# Reading an antibody interface on an HI1506-related protein

The starting design is an antibody Fv, with a heavy (VH) and a light (VL) variable domain, modelled against an HI1506-related protein from Pseudomonadota. All structures and binding effects described here are computed predictions, and none is an experimental result.

Target sequence: MPQFIRITAKPREGFRRAGMHHPATAVDHPIDTLSDEDIAALKGEPRLIVETVEIDTPAPAKKVPAKKVAQTK

Starting design: VH: EVQLLESGGGLVQPGGSLRLSCAASGFTLSNKMMSWVRQAPGKGLEWVSAILGSGGYTYYADSVKGRFTISRDNSKNTLYLQMNSLRAEDTAVYYCARFFYFGGPPKALWGRGTLVTVSS VL: QSVLTQPPSVSAAPGQKVTISCSGSSSKIVILGISWYQQLPGTAPKLLIYDDDERPSGIPDRFSGSKSGTSATLGITGLQTGDEADYYCGTPEDGGIDIVFGGGTKLTVL

Predicted structure:
Amino acid sequence: MPQFIRITAKPREGFRRAGMHHPATAVDHPIDTLSDEDIAALKGEPRLIVETVEIDTPAPAKKVPAKKVAQTK
Amino acid sequence: EVQLLESGGGLVQPGGSLRLSCAASGFTLSNKMMSWVRQAPGKGLEWVSAILGSGGYTYYADSVKGRFTISRDNSKNTLYLQMNSLRAEDTAVYYCARFFYFGGPPKALWGRGTLVTVSS
Amino acid sequence: QSVLTQPPSVSAAPGQKVTISCSGSSSKIVILGISWYQQLPGTAPKLLIYDDDERPSGIPDRFSGSKSGTSATLGITGLQTGDEADYYCGTPEDGGIDIVFGGGTKLTVL
């Protein structure tokens, strides 16, 4: 199962850390898009809630929506 | 220098198959998420597929699901796209890409593209 | 289904300013930030702007980005004939597994 890092900013306006703005709603990121340094920085940040989760995504057949504007998904 | 170089494009009949390759140099492909993006002639960019760095988990656009298979060979530092049951609408330049969402730049690395033409 | 809407074309004279808009159909599709890509004729896309308003090293400050709600804008000042290209916005979806691209905007420098 792939591992994801779940990040939620505590401030209502979000919080920027590790080169990215994090919203106040939880977002799951594939852990493979982060370095060990990024993970450590995120986990050490008191203004973020950071969890490692395993998400059962089928190998997969994600239903990708309509394409570009002319490609309404 | 960090580069992605696609190959394997060409002319193929509808229903045929091609395998695209993307050779990475200047960095190692292993444990990195990699993606394919295509662009039909005169049209925009369309995400096609991604493979996660660990576990071989793969993701596909609905338009190619069941026909295309993304894979990698870490010993050759090469990403692949196996394309089966090709259709005229699959005609496009195919780019391999690495998108970075964390850390500092480069934030995106694109190959030069390889043209696939599906025509009778 | 996620959609990013761009005008199909814009034009302006050398030295002028142009803006290119990128509108999402919901706030969900722009949560992780907007990127902008330049595609010169016959070339691969190149990153101009990431995370709404950040420039990679080597991109001149006459290129700028901004975002308000689900709408983003690429600004280009001091237009040069070499800026004639297609411009795409894009945003990560599903935590960055895929990218939704706008339909692209052709910039003509007259």
């Amino acid at each position: 199962m792939p591992q994801f890092i779940r990040i939620t900013a505590k401030p209502r306006e979000g919080f920027r850390r590790a080169g990215m703005h994090h919203p106040a709603t939880a977002v799951d990121h594939p852990i493979d898009t982060l370095s060990d340094e990024d993970i450590a920085a995120l986990k050490g940040e008191p203004r973020l809630i950071v969890e490692t989760v395993e998400i059962d995504t089928p190998a997969p057949a994600k239903k990708v929506p309509a394409k570009k504007v002319a490609q309404t998904k | 220098e960090v580069q992605l170089l696609e190959s394997g494009g060409g002319l193929v009949q509808p229903g045929g198959s091609l395998r695209l390759s993307c050779a990475a140099s200047g960095f190692t492909l292993s444990n990195k998420m990699m993606s394919w993006v295509r662009q039909a002639p005169g049209k925009g960019l369309e995400w096609v597929s991604a493979i996660l760095g660990s576990g071989g988990y793969t993701y596909y656009a609905d338009s190619v699901k069941g026909r295309f298979t993304i894979s990698r060979d870490n010993s050759k530092n090469t990403l692949y796209l196996q394309m089966n049951s090709l259709r005229a609408e699959d005609t496009a330049v195919y780019y391999c890409a690495r998108f970075f969402y964390f850390g500092g730049p480069p934030k995106a690395l694109w190959g030069r593209g390889t043209l696939v033409t599906v025509s009778s | 289904q996620s959609v990013l809407t761009q005008p199909p074309s814009v034009s302006a004279a050398p030295g002028q300013k142009v803006t290119i808009s990128c509108s999402g159909s919901s706030s969900k599709i722009v949560i992780l930030g907007i990127s902008w890509y330049q595609q010169l004729p016959g070339t691969a896309p190149k990153l101009l702007i990431y995370d709404d308003d950040e420039r990679p090293s080597g991109i001149p400050d006459r290129f700028s980005g901004s975002k308000s709600g689900t709408s983003a804008t690429l600004g280009i000042t001091g237009l040069q004939t070499g800026d004639e290209a297609d411009y795409y916005c894009g945003t990560p979806e599903d935590g960055g597994i895929d990218i939704v691209f706008g339909g692209g905007t052709k910039l003509t420098v007259l």

Residues are numbered sequentially along each chain, without an antibody numbering scheme. Binder residues are marked VH or VL.

In CDR-H3, VH Phe102 nestles among the target's Ile7, Met20, His22, His29, Leu34 and Leu42, while VH Gly103 forms a backbone hydrogen bond with Ala18. CDR-H2 covers the target's N terminus and hydrogen-bonds to its Asp32. VL Asp51 and Glu54 form salt bridges with target Arg16, VL Leu32 rests on target Val27 and His29, and VL Ile97 meets target Phe4 and Pro30.

Each candidate is compared with the parent, the best design up to that point.

## The rim around target Pro23

The first candidate combines VH T58A with VL I31S and E54Q, and it ranks higher than the start. VL Ser31 still lies against target Pro23, which VL Leu32 also reaches as the pose shifts. VL Gln54 gives up the salt bridge to target Arg16, and VH Ala58 only grazes target Pro65. These contacts do not clearly explain the gain, though they suggest that this salt bridge is dispensable. All three mutations enter the parent.

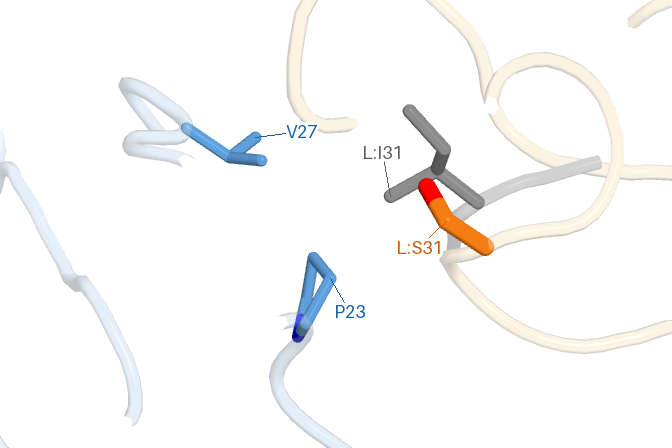
VL I31S beside target Pro23 and Val27, with the old side chain in gray, the new one in orange and target residues in blue. Each close-up shows one of several predicted models, with close polar atoms joined by dashes; the discussion ignores those that don't recur across predictions.

With VH S54G and VL S31H, computed binding is about unchanged. VH Gly54 loses the serine's hydrogen bonds to target Asp32, and VL His31 only brushes Pro23. A new salt bridge between VL Glu93 and target Lys62 may offset these losses. The parent is kept.

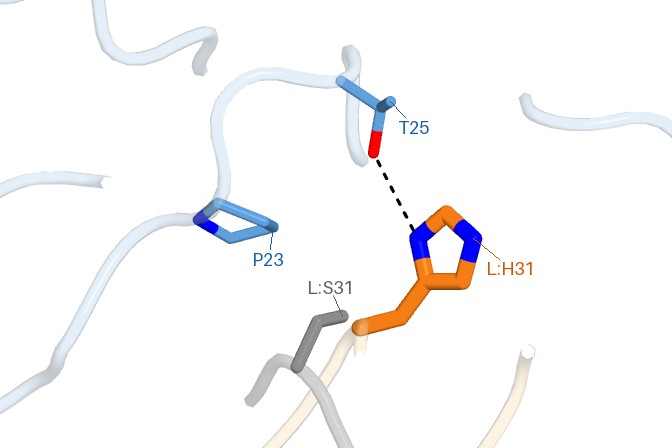
VL S31H with target Pro23 and Thr25.

## CDR-H3 and the neighboring VL contacts

Pairing VH Y101V with VL D51Y is predicted to destabilize the complex severely. In the parent, VH Tyr101 leans on target Met20 and VL Asp51 pairs with Arg16. Valine offers less reach, and tyrosine replaces a negative charge with bulk. Either could matter, but the candidate has no reliable placement from which to judge.

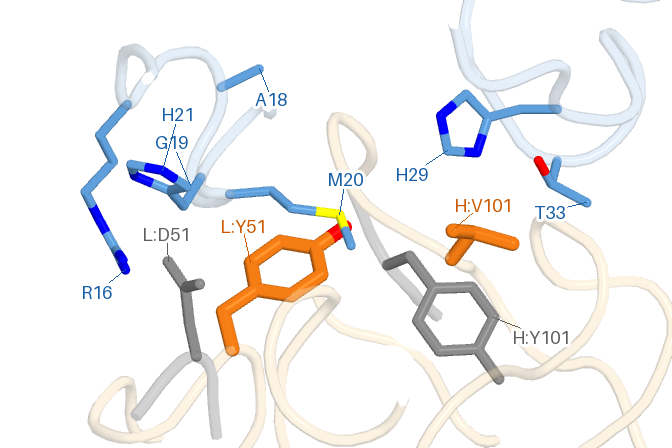
VL D51Y and VH Y101V, with target residues including Arg16, Met20 and His21.

For VH A58L with VL L32R, predicted affinity is lower. VL Leu32 covers target Met20, Pro23, Val27 and His29; arginine keeps only Val27 from that set, while adding a hydrogen bond to the Asp28 backbone. The pose moves, and VH Leu52 loses target Pro30. VH Leu58 makes no lasting contact. The new hydrogen bond probably cannot repay the lost packing.

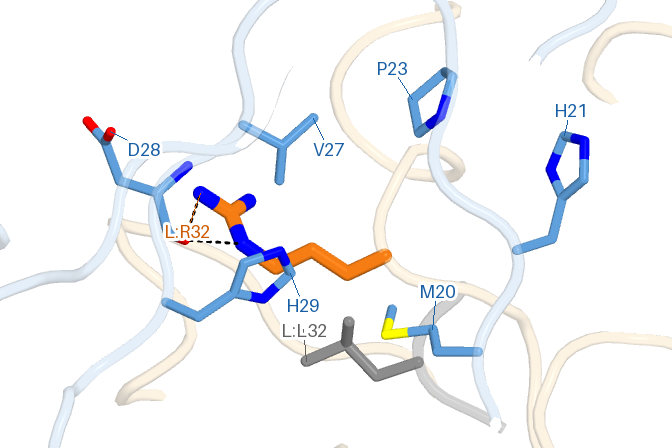
VL L32R near target Met20, Pro23, Val27, Asp28 and His29.

A candidate carrying VH Y101Q, VH F102Y and VL D51N ranks far lower. No dependable pose emerges, so the parent's contacts are the only guide. The mutations remove the ring against target Met20, add a hydroxyl within a largely nonpolar pocket and neutralize the partner of Arg16. Even conservative-looking substitutions can be costly in combination.

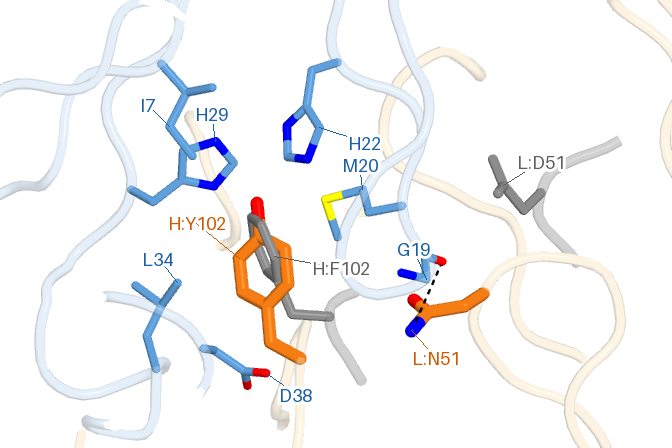
VH F102Y and VL D51N, with target residues including Ile7, Met20, His22 and Leu34.

Computed binding also goes down sharply with VH Y57L, VH F102I and VL L32N. The model cannot place this binder with confidence. It lacks both the ring lying on target Met1 and Pro2 and the ring filling the central pocket, and a small polar group replaces the leucine on Val27. Lost packing is a plausible cause, and the parent stands.

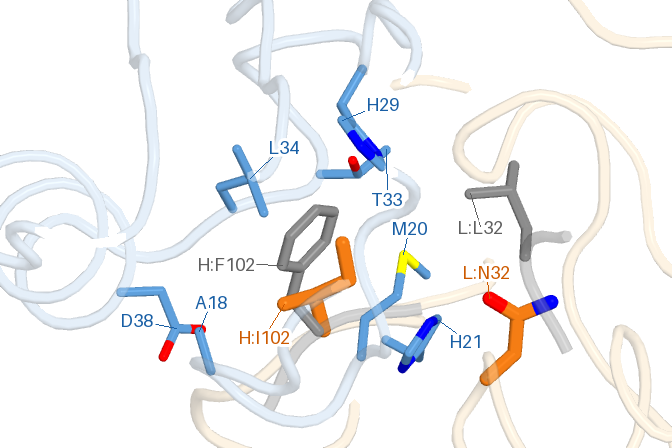
VH F102I and VL L32N, with target residues including Met20, His29 and Leu34.

## Around the target's central strands

Together, VH L52I and VL L32Y are predicted to stabilize the complex. VH Ile52 keeps the leucine's contact with target Pro30 and adds Pro2 and Phe4. VL Tyr32 lets go of Met20 and Pro23 but retains Val27 and His29, and it hydrogen-bonds to the Asp28 backbone. The shifted pose costs backbone hydrogen bonds at VH Ser54 and Lys107, while bringing VH Tyr101 onto target Thr33.

Arginine at VL position 32 also reaches Asp28, so that bond alone does not ensure a gain. Tyrosine may suit the site because it preserves packing on His29 as well, although VH Ile52 could equally be responsible. This candidate becomes the parent.

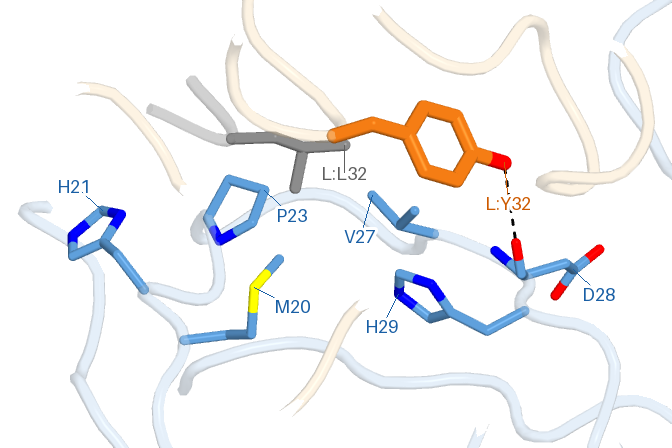
VL L32Y beside target Val27, Asp28 and His29.

Predicted affinity is much lower when VH G53V joins VL Y50S and D51S. In the parent, VL Asp51 pairs with target Arg16, touches Met20 and hydrogen-bonds to the His21 backbone. Serine is shorter and uncharged. Valine might also crowd the backbone bond from VH Gly53 to target Asp32, whereas the framework residue VL Tyr50 only skims Gly19. Without a trustworthy pose, these effects cannot be separated.

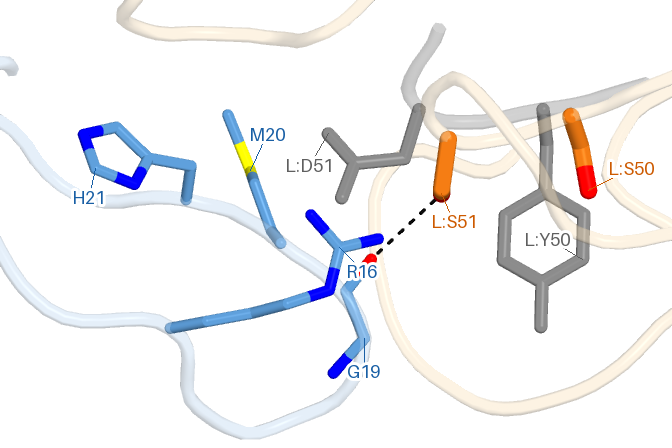
VL D51S and Y50S near target Arg16, Gly19, Met20 and His21.

The combination of VH N31R and VL E93V ranks lower. Arginine, like asparagine before it, makes only glancing contact with target Asp32, and neither residue at VL position 93 engages the target steadily. VH Ile52 loses Pro2, but the contacts otherwise explain little. Placing a positive charge near an aspartate does not guarantee a salt bridge.

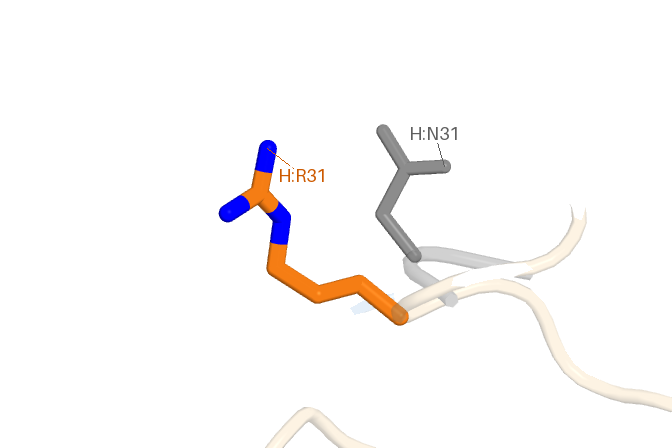
VH N31R, with the old binder laid onto the new pose and no target residue close enough to draw.

## CDR-L3, CDR-H2 and the ends of the target chain

Computed binding goes up with VL S26L and G95L. VL Gly95 only brushes the surrounding target surface, whereas leucine settles against Phe4 and Ile55. The pose adjusts, and VL Asp94 leaves target Pro60. Since VL position 26 has no stable contact before or after, the new hydrophobic packing is the likelier explanation, though it is not tested alone. Both mutations are carried forward.

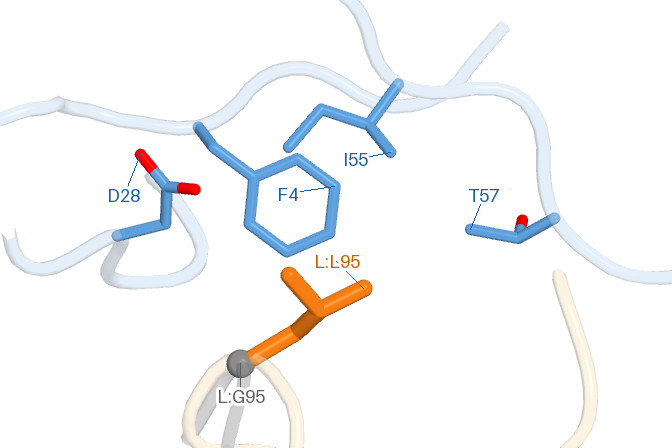
VL G95L near target Phe4, Asp28, Ile55 and Thr57, with the old binder laid onto the new pose.

VH Y57T with VH Y59F gives a lower predicted affinity. VH Tyr57 lies across target Met1, Pro2 and Pro60 and hydrogen-bonds to the Met1 backbone; threonine keeps only faint contact with the target. VH Phe59 still rests on target Thr57 but lacks the hydroxyl that bonded to it, and it loses Pro58. VH Phe100 also slips off target Thr33 and Leu34. Each tyrosine appears to offer a useful pairing of ring and hydroxyl.

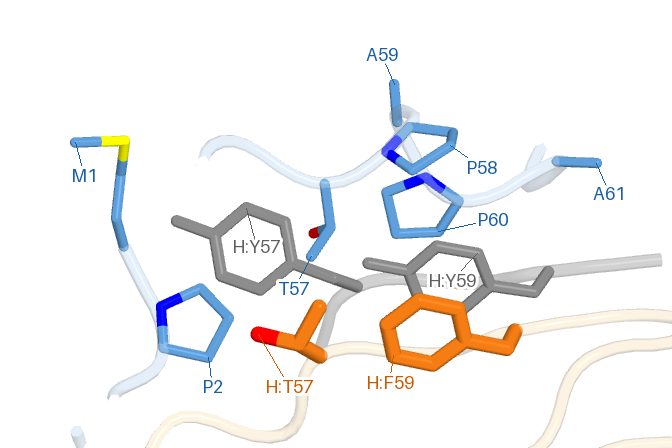
VH Y57T and Y59F, with target residues including Met1, Pro2, Thr57, Pro58 and Pro60.

Introducing VL L95F and I97R is predicted to destabilize the complex greatly. Both parent side chains sit against target Phe4. A rigid ring may fit poorly where leucine does, and arginine brings charge to a nonpolar patch. These remain guesses, because the binder's position is left uncertain.

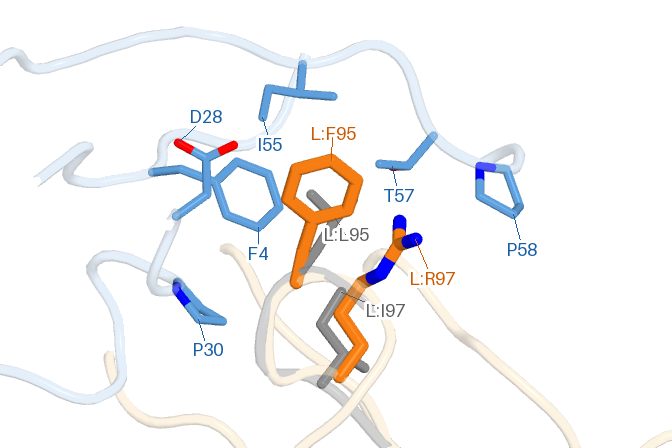
VL L95F and I97R laid onto the parent's pose, with target residues including Phe4, Pro30 and Ile55.

## The target's N terminus and the Arg16 edge

The candidate with VH Y57V and VL Y50Q ranks far below the parent. In a shifted pose, VH Val57 retains target Pro2 but loses Met1, Pro60 and the hydrogen bond. VL Gln50 loses what was only a marginal contact with Gly19. The shorter reach of valine is the more visible defect, though the framework mutation may contribute.

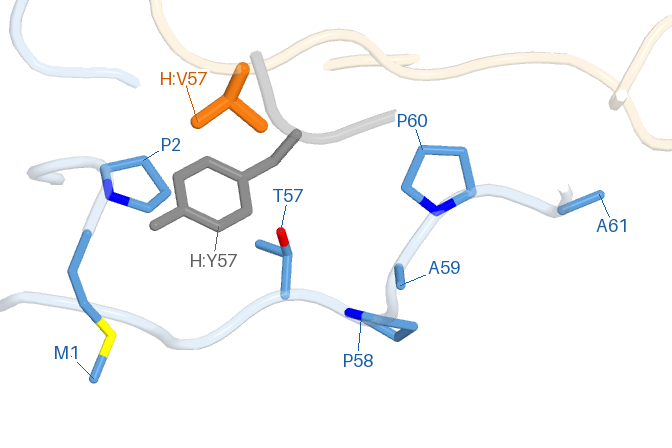
VH Y57V near target Met1, Pro2 and Pro60.

With VH G55F and VL D51T, computed binding goes down. VL Thr51 forfeits the aspartate's interactions with target Arg16, Met20 and His21 and merely grazes Gly19. VH Phe55 adds little, skimming target Ala61 and Lys63, and VH Phe100 loses Leu34. The result fits a need for negative charge at VL position 51.

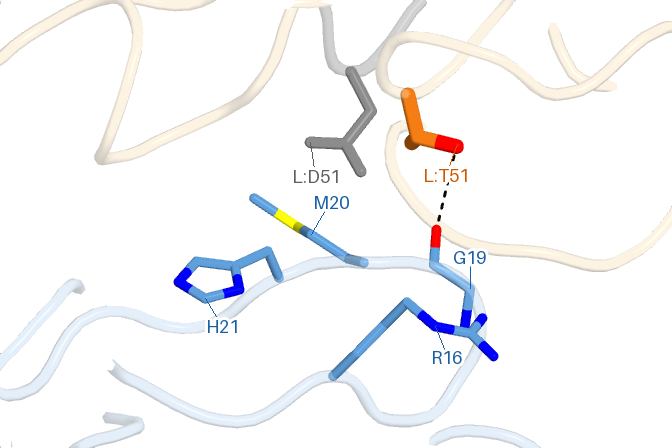
VL D51T with target Arg16, Gly19, Met20 and His21.

Predicted affinity is far lower for VH Y57G with VL G96N. VH Gly57 has no sustained contact with the target. VL Asn96 gains packing on target His29 and a hydrogen bond to the Asp28 backbone, but VL Tyr32 loses its own bond there. As the pose moves, VH Tyr59 leaves target Pro58 and VH Phe100 leaves Leu34. The local gain seems too small to cover these losses.

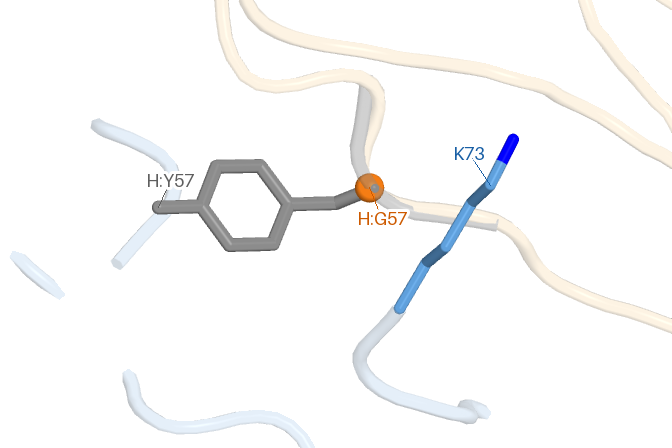
VH Y57G, with the old binder laid onto the new pose and target Lys73 drawn.

## The resulting interface

The best design is the parent established by VL S26L and G95L. It also carries VH L52I and T58A and VL I31S, L32Y and E54Q. It ranks far higher than the start, and its predicted interface is moderately confident.

Final design: VH: EVQLLESGGGLVQPGGSLRLSCAASGFTLSNKMMSWVRQAPGKGLEWVSAIIGSGGYAYYADSVKGRFTISRDNSKNTLYLQMNSLRAEDTAVYYCARFFYFGGPPKALWGRGTLVTVSS VL: QSVLTQPPSVSAAPGQKVTISCSGSLSKIVSYGISWYQQLPGTAPKLLIYDDDQRPSGIPDRFSGSKSGTSATLGITGLQTGDEADYYCGTPEDLGIDIVFGGGTKLTVL

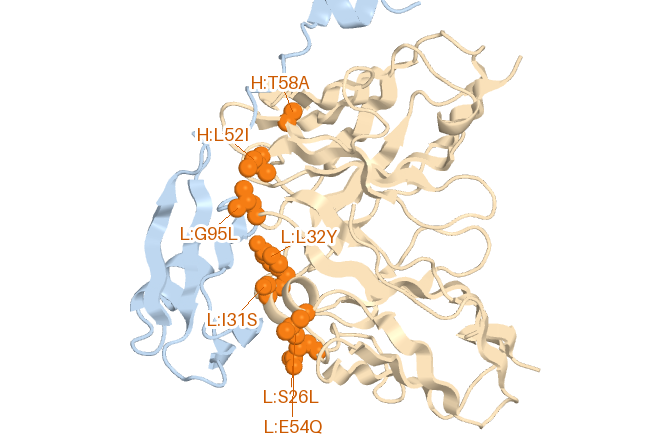
The whole final complex, with the target in pale blue, the binder in pale orange and side chains that differ from the start as orange spheres.

Because every candidate changes several residues, the preferences at single positions are inferences. The predictions favor an aromatic CDR-H3, with VH Phe102 in the pocket around target Ile7, Met20, Leu34 and Leu42, and VH Phe100 and Tyr101 against Thr33. They favor aliphatic side chains at VH position 52, over target Pro2 and Pro30, and at VL positions 95 and 97, beside Phe4.

Tyrosines that both pack and hydrogen-bond suit VH positions 57 and 59 and VL position 32. VL Asp51 is the favored partner for target Arg16, while VL position 54 can be neutral. The predictions argue against shrinking VH Tyr57, replacing VH Phe102 or VL Asp51, crowding VH Gly53, and putting arginine on the nonpolar patches around target Phe4 and Val27.